# Designing a minibinder for a fumarylacetoacetate hydrolase family protein

The target is a fumarylacetoacetate hydrolase family protein from Gammaproteobacteria.

Target sequence: MKHYQHFVGGQVSDLPLGKVVCVGRNYAAHAKELNNPVPTEPVLFIKPSTALVKLDEPLVIPAHLGECHFEAEMSILIGQSLSNCTQDQASIAIAGIGLALDLTLRDLQQELKEKRLPWEKAKSFDGACPVSDFVPITQSTNLQNQQIVLRQNQKIKQNGNTADMLMPVLDLLSYISQFFTLMPGDIVLTGTPAGVGPLKIGDQLSLSLSESIHCITEVGSSAR

Starting binder sequence: GEEERLARNKREVRRFFEENEESFLRTGRISKVLVFPPEEAPAGITEFFFEEAAKFLERVKRAR

Here is the predicted structure of the unmutated complex.
Amino acid sequence: MKHYQHFVGGQVSDLPLGKVVCVGRNYAAHAKELNNPVPTEPVLFIKPSTALVKLDEPLVIPAHLGECHFEAEMSILIGQSLSNCTQDQASIAIAGIGLALDLTLRDLQQELKEKRLPWEKAKSFDGACPVSDFVPITQSTNLQNQQIVLRQNQKIKQNGNTADMLMPVLDLLSYISQFFTLMPGDIVLTGTPAGVGPLKIGDQLSLSLSESIHCITEVGSSAR
Amino acid sequence: GEEERLARNKREVRRFFEENEESFLRTGRISKVLVFPPEEAPAGITEFFFEEAAKFLERVKRAR
């Protein structure tokens, strides 16, 4: 089993492994689906570096713990420290963008919510954050116009655009940095569009981030 | 130009699936993610990727 390493522009990166800061309910498409504005404040949570795995390897899910759901998200690789930062400082600190899956044990998450307990077991287990290679951004990169597509077994399940984010990338990074210093090598997941759902062993997934990143993977069985 | 860049990128998509077919059949492993830098990614390459992915994944399903 390979250990996770950051890849940027097709090369292994010198950036260390760090935390993954995640945001819940950051897509306007869901609010539009309900035909009502839904006031949302970013809900932040953290996955540890032990959750990181490569998206281009078979996904291993803990099938004995209930349904595991996919949530495709644009990921941000942090290249410089950010604390109480401005949007300009956040912009300079982005080392790359990529895809990630914010894997969620949905049945366990519901139980934890009902008991008003922390979500880390449902969100932050080993392998809960499959991550693609990152691409560097350029002057022409529009962080708020990136299309996220996930197909499961040849059927489109998620098809969203970062233009619909309730809190845009640079605002999100600035906001996070008020509570958690973002360090070089940390990853930020920017939220998921509508269409999340359960994974099953043997599922075939294909994903894209705009025209830049394309991958396929499948849900593998455990070696038992 | 753009036509040459798109044709080159389509060949890269086909090569990606050709190079990964045996490994994916046996283990589900892909040797790498297919990445195009933003200034090199032509319009239409994502649609082409998904078309080729569907063909590839159908071949894999039939072979298993």

Every structure and binding outcome described here comes from computation, not from experiment.

## The binder's strand and flanking loops

Round 1. What happens when the binder changes from I to R at position 30 and from L to Y at position 34?

Result: The variant ranks far worse than the starting design, which remains the baseline. Loop residue I30 rests against target I216, whereas R30 forms a salt bridge with target E218. Strand position 34 keeps its backbone hydrogen bond to target H214. The new charge pair does not rescue the design, and either substitution could be responsible.

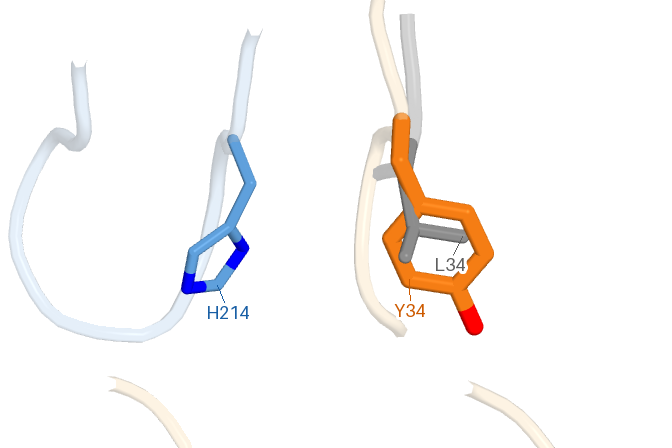
L to Y at position 34 beside target H214, with the old side chain gray, the new one orange and the target blue. Here and below, any dashes link polar atoms that lie close in one sampled model; the description keeps to bonds found in a majority of the models.

Round 2. How does the binder fare with I to V at position 30 and A to S at position 43?

Result: The pair is predicted to improve binding, and both substitutions enter the baseline. The smaller V30 contacts target E218 in place of I216, while loop position 43 only grazes target E211 before and after. These contacts offer no clear explanation for the gain.

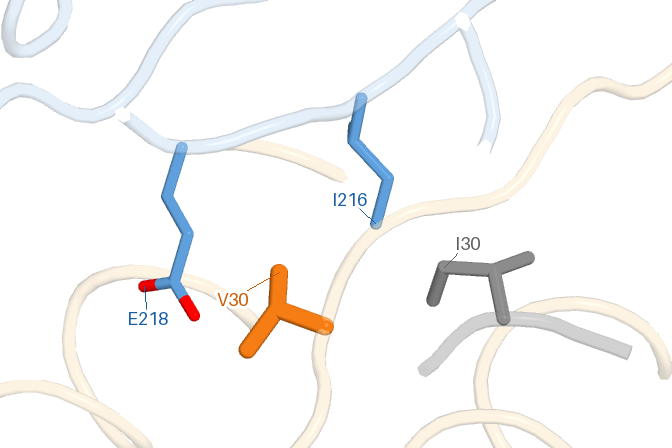
I to V at position 30 near target I216 and E218, with the old binder overlaid on the new pose.

Round 3. What follows from L to Y at position 34 together with A to S at position 54?

Result: Predicted affinity decreases, so the baseline stands. Y34 preserves the backbone bond to target H214, and S54, in the second helix, only brushes target R151 and Q154. Elsewhere, binder F24 gains contacts and S31 loses them. Both variants containing Y34 lose ground, which casts suspicion on tyrosine without isolating its effect.

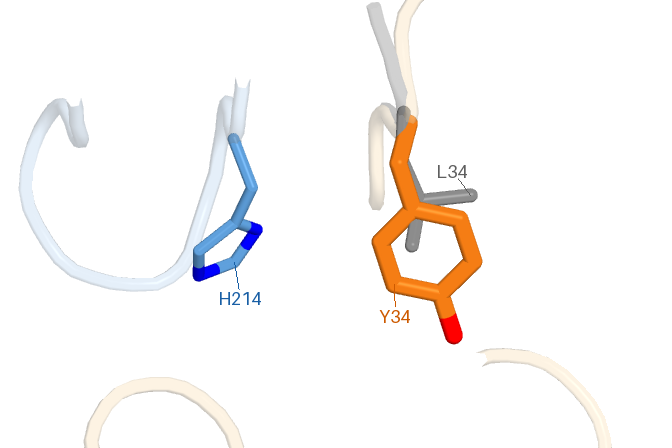
L to Y at position 34, shown with target H214.

Round 4. What does V to N at position 33 do on its own?

Result: It is computed to be favorable, and N33 joins the baseline. In this loop, V33 lies against target D56 and C215. N33 keeps the C215 contact, reaches target S132 and D133, and hydrogen-bonds to the D133 backbone. A compact amide plausibly suits this polar patch better than a hydrocarbon. Binder F24 also settles onto target I216, T217 and E218 as binder S31 loses contacts, though that same shift accompanies the loss in round 3.

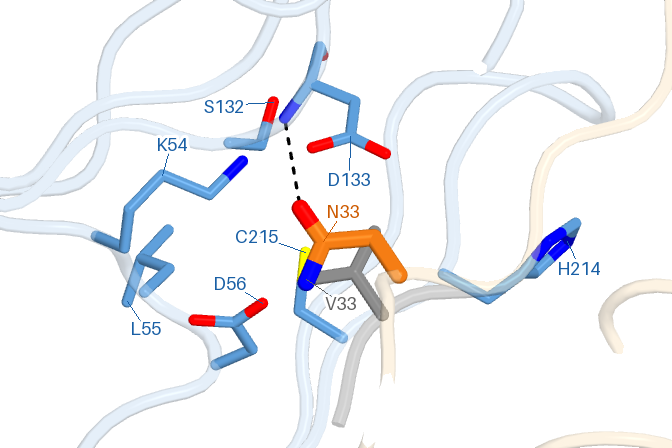
V to N at position 33 among target D56, S132, D133 and C215.

Round 5. How does N to V at position 33, combined with F to Y at position 50, compare with the baseline?

Result: The combination ranks worse and is dropped. V33 gives up the bond to the target D133 backbone. On the second helix, Y50 retains phenylalanine's packing against target V149, R151, S206, L207 and S208, and adds hydrogen bonds to V149 and S208. Undoing round 4 could account for the decline, leaving tyrosine's own effect uncertain.

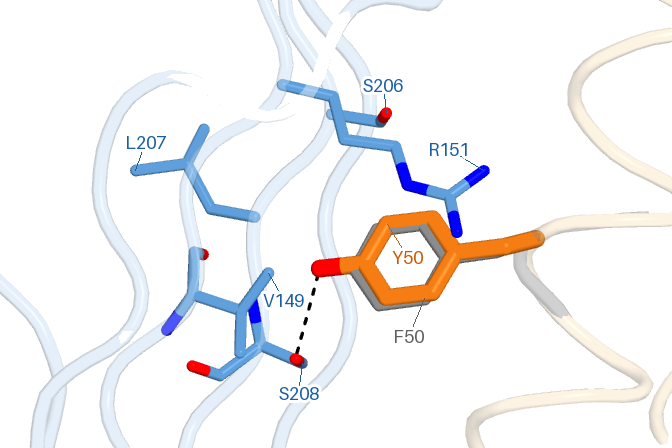
F to Y at position 50 against target V149, R151, S206, L207 and S208.

Round 6. What is the effect of N to H at position 33 and A to G at position 54?

Result: The pair is predicted to be strongly deleterious and is not kept. H33 retains the bond to the target D133 backbone and adds hydrogen bonds to target D56 and D133, but binder F24 loses its packing. Position 54 stays at the fringe of target Q154. Glycine may destabilize the helix, or the larger histidine may shift the loop; extra hydrogen bonds alone do not ensure a gain.

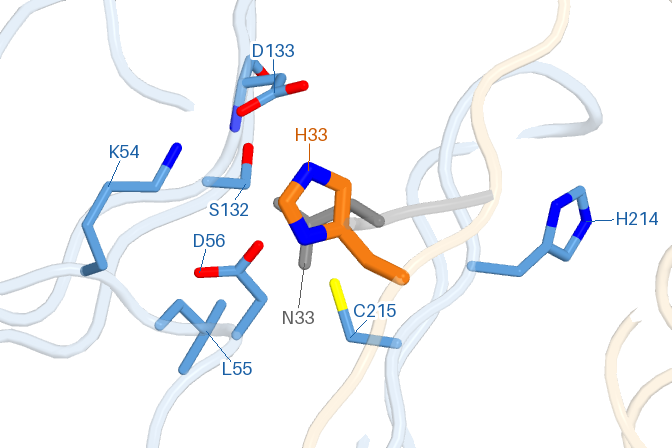
N to H at position 33 near target D56, S132, D133 and C215.

Round 7. Where do R to V at position 29 and A to L at position 41 leave the design?

Result: They are predicted to impair binding, and the baseline is unchanged. Loop residue R29 forms a salt bridge with target E57 and touches P58, although it also lies near the like charge of target K2. V29 keeps only the P58 contact. In another loop, L41 adds target S212 to alanine's contact with E211. The lost salt bridge is a plausible cause, but leucine may contribute.

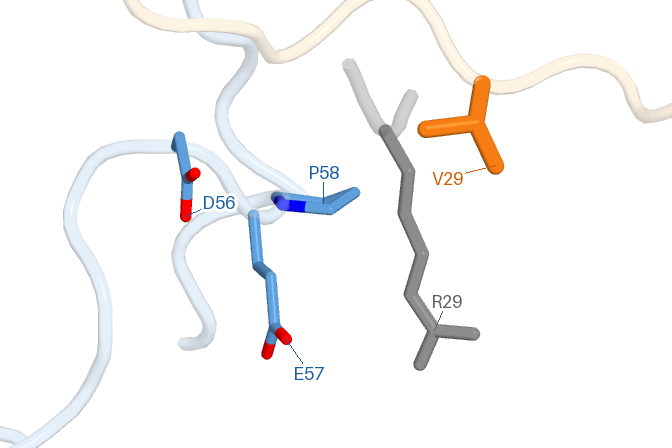
R to V at position 29 beside target D56, E57 and P58.

## The binder's helices and neighboring segments

Round 8. What comes of N to Y at position 33 with F to Q at position 49?

Result: Predicted affinity decreases sharply, so neither is retained. Y33 trades the bond to the target D133 backbone for bonds to the backbones of target L55, D56 and V131. On the second helix, F49 covers target H214, C215 and I216, whereas Q49 reaches only H214. Binder L34 and F36 also lose contacts with that histidine. Reduced nonpolar coverage of the target strand may matter, as may the bulk of Y33.

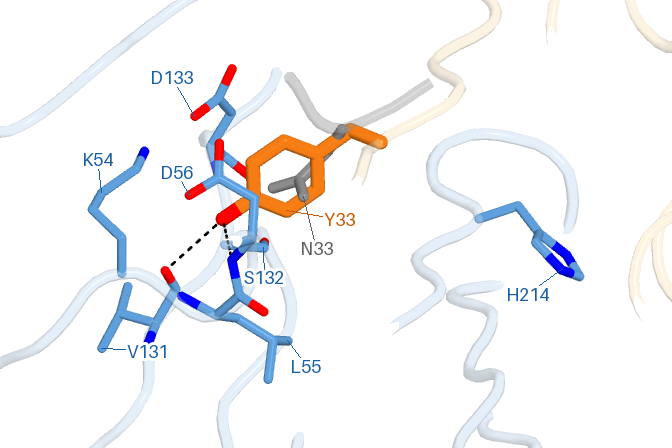
N to Y at position 33 among target L55, D56, V131, S132 and D133.

Round 9. How does F to T at position 49 perform alone?

Result: It is computed to be highly unfavorable, and F49 stays. The variant cannot be placed reliably on the target, so its contacts are unknown. This single substitution suggests that a short, polar side chain cannot replace the ring spanning target H214, C215 and I216. Threonine's branching may also suit the helix poorly.

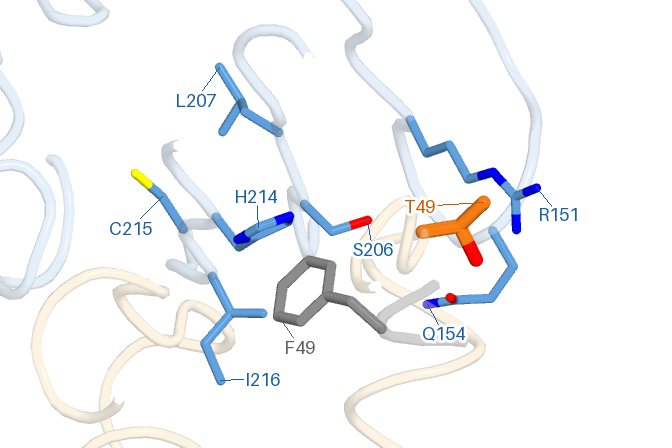
F to T at position 49 near target H214, C215 and I216, with the variant overlaid on the earlier design's pose.

Round 10. What happens with E to A at position 3 and P to Y at position 42?

Result: The pair is predicted to be beneficial, and both substitutions enter the baseline. Position 3, in the first helix, has no consistent target contact in either form, and loop position 42 merely skims target E211. Binder I45 and F49 even lose their packing against target E211 and C215, respectively. The contacts do not explain the improvement.

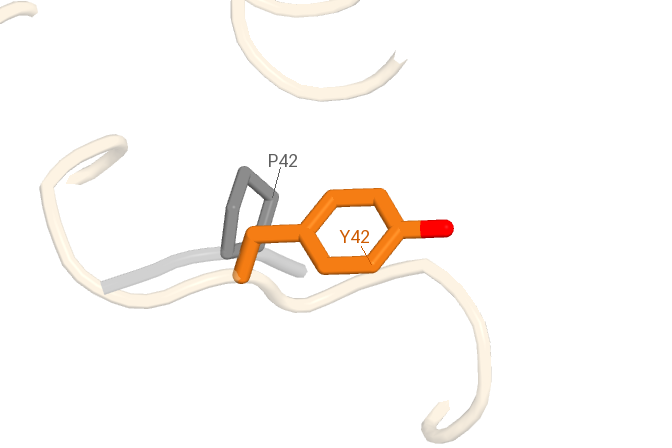
P to Y at position 42, with no target residue near enough to be drawn.

Round 11. How does the design respond to F to M at both positions 16 and 56?

Result: It ranks far worse, and both phenylalanines remain. F16 and F56, one from each helix, press against target I216, while neither methionine holds a stable target contact. Binder F17 and F24 lose that isoleucine too, and a new salt bridge from binder R29 to target E218 does not compensate. The rings appear to form a cluster that flexible methionines cannot maintain, despite being hydrophobic.

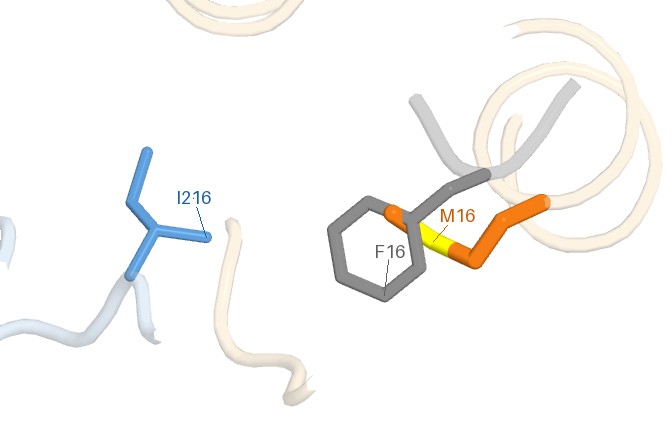
F to M at position 16 beside target I216.

Round 12. What do F to D at position 50 and V to Y at position 60 bring?

Result: Together they are predicted to impair binding severely and are discarded. D50 makes a salt bridge with target R151 but abandons target V149, S206, L207 and S208. Farther along the helix, V60 hardly reaches target Q204, while Y60 contacts and hydrogen-bonds to target E218. The broad packing of F50 is probably worth more than these polar additions.

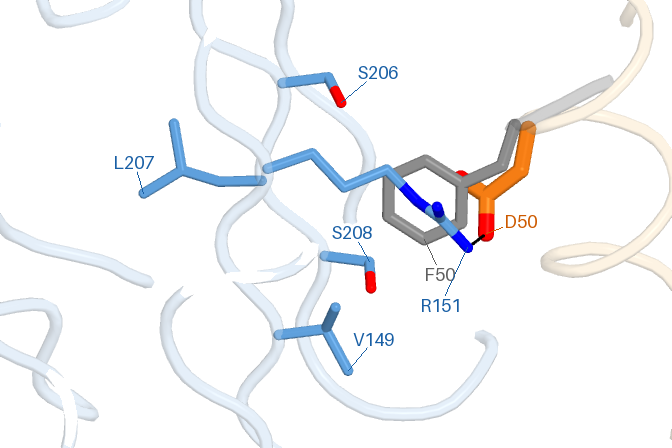
F to D at position 50 with target V149, R151, S206, L207 and S208.

Round 13. What is the outcome of G to I at position 28 and L to G at position 34?

Result: The variant is computed to be very unfavorable, so the baseline holds. Loop residue G28 sits at the edge of target D56, E57, P58 and E218, and L34 pairs with the backbone of target H214. No dependable binding arrangement emerges for the variant. Isoleucine may strain the loop, or glycine may loosen the strand, but the two effects cannot be separated.

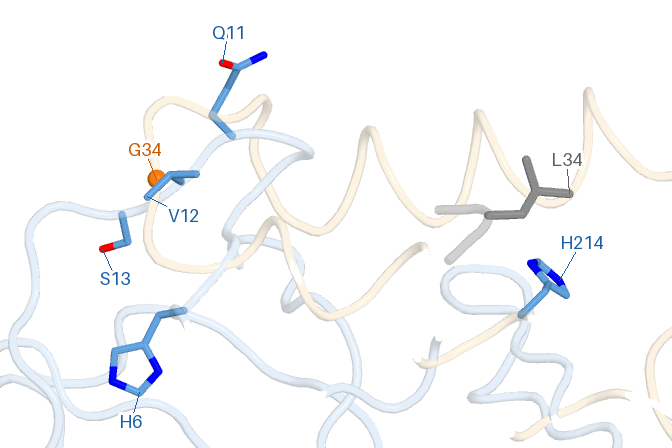
L to G at position 34 near target H6, Q11, V12, S13 and H214, with the variant overlaid on the earlier design's pose.

## The second helix near target Q154 and Q204, and the loops

Round 14. How do L to S at position 57 and V to R at position 60 affect the design?

Result: Predicted affinity decreases, and neither is carried forward. L57 lies against target Q154, Q204 and I216; S57 retains only Q204, to which it hydrogen-bonds. R60 replaces a marginal Q204 contact with a salt bridge to target E218, while binder F17 and F24 lose packing. Again, polar gains seem not to repay lost hydrophobic contact.

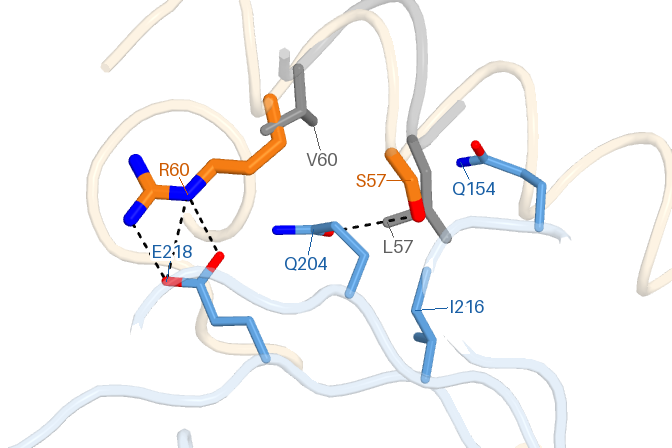
L to S at position 57 and V to R at position 60, with target Q154, Q204, I216 and E218.

Round 15. What follows from N to V at position 33 paired with K to E at position 61?

Result: This pair ranks far worse and is set aside. V33 again returns to target D56 and loses the bond to the D133 backbone. Helix residue K61 scarcely meets target Q204, whereas E61 hydrogen-bonds to it. Backbone bonds from binder V30 to target D56, and from binder G44 and I45 to target E211, disappear. Losing N33 likely contributes, and the charge reversal may add to the cost.

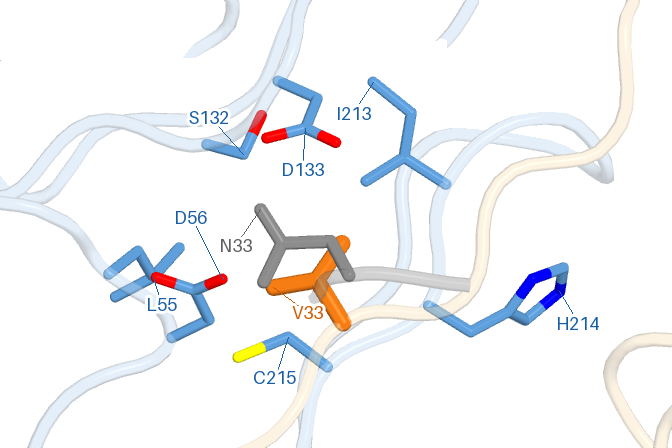
N to V at position 33 among target D56, S132, D133 and C215.

Round 16. How does the binder fare with A to P at position 41 and A to T at position 53?

Result: The substitutions are predicted to be strongly deleterious, leaving the baseline in place. P41 loses alanine's contact with target E211. Helix position 53 remains peripheral to target Q154 and I216, with threonine also grazing S206. Binder Y42 and I45 gain packing on E211, but G44 loses its bond there, and binder P38 and F17 leave target T138 and I216, respectively. Proline may reshape the loop, or threonine may disturb the helix.

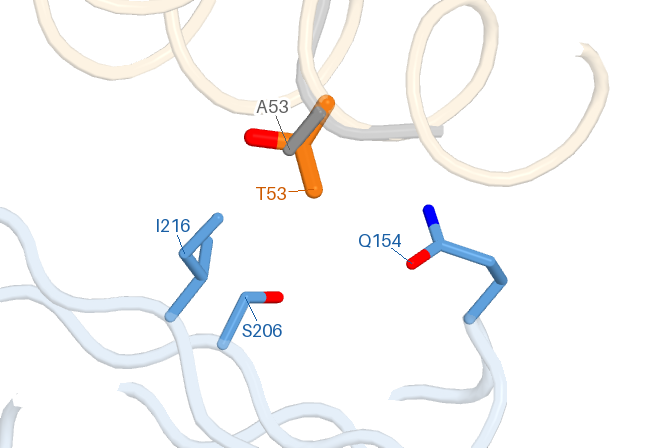
A to T at position 53 near target Q154, S206 and I216.

## The whole interface

The best design comes from round 10. It carries E to A at position 3, I to V at position 30, V to N at position 33, P to Y at position 42 and A to S at position 43. It ranks far better than the start, and its interface is predicted with confidence.

Final binder sequence: GEAERLARNKREVRRFFEENEESFLRTGRVSKNLVFPPEEAYSGITEFFFEEAAKFLERVKRAR

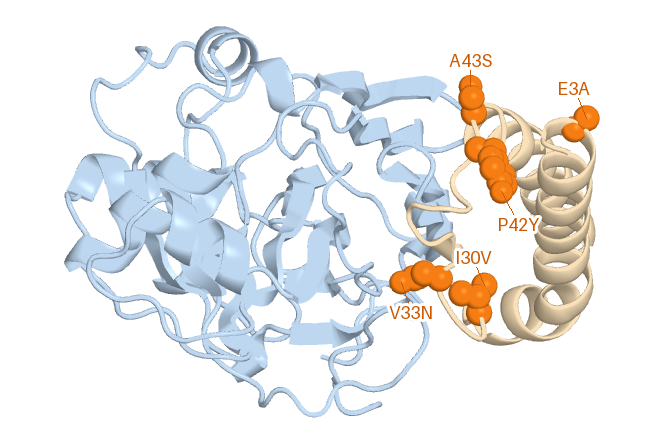
The final complex, with the target pale blue, the binder pale orange and side chains that differ from the start as orange spheres.

The predictions favor a binder that pairs with the target's strand and covers it with large nonpolar side chains. Binder L34 and F36 form backbone bonds to target H214 and S212, while binder F16, F17, F24, V30, F56 and L57 surround target I216. Aromatic rings appear best suited to binder position 49, over target H214, and position 50, over the target patch around V149 and L207.

Around this core, the predictions favor a compact amide at binder position 33, the only gain traced to a single substitution. The best model also keeps salt bridges from binder R29 and R64 to target E57 and E218, and hydrogen bonds from binder G44, I45 and T46 to target E211.

The predictions disfavor trading hydrophobic packing for extra salt bridges or hydrogen bonds. They also argue against introducing glycine into the strand or second helix, tyrosine at binder position 34, or rings at position 33, although those warnings rest on paired substitutions.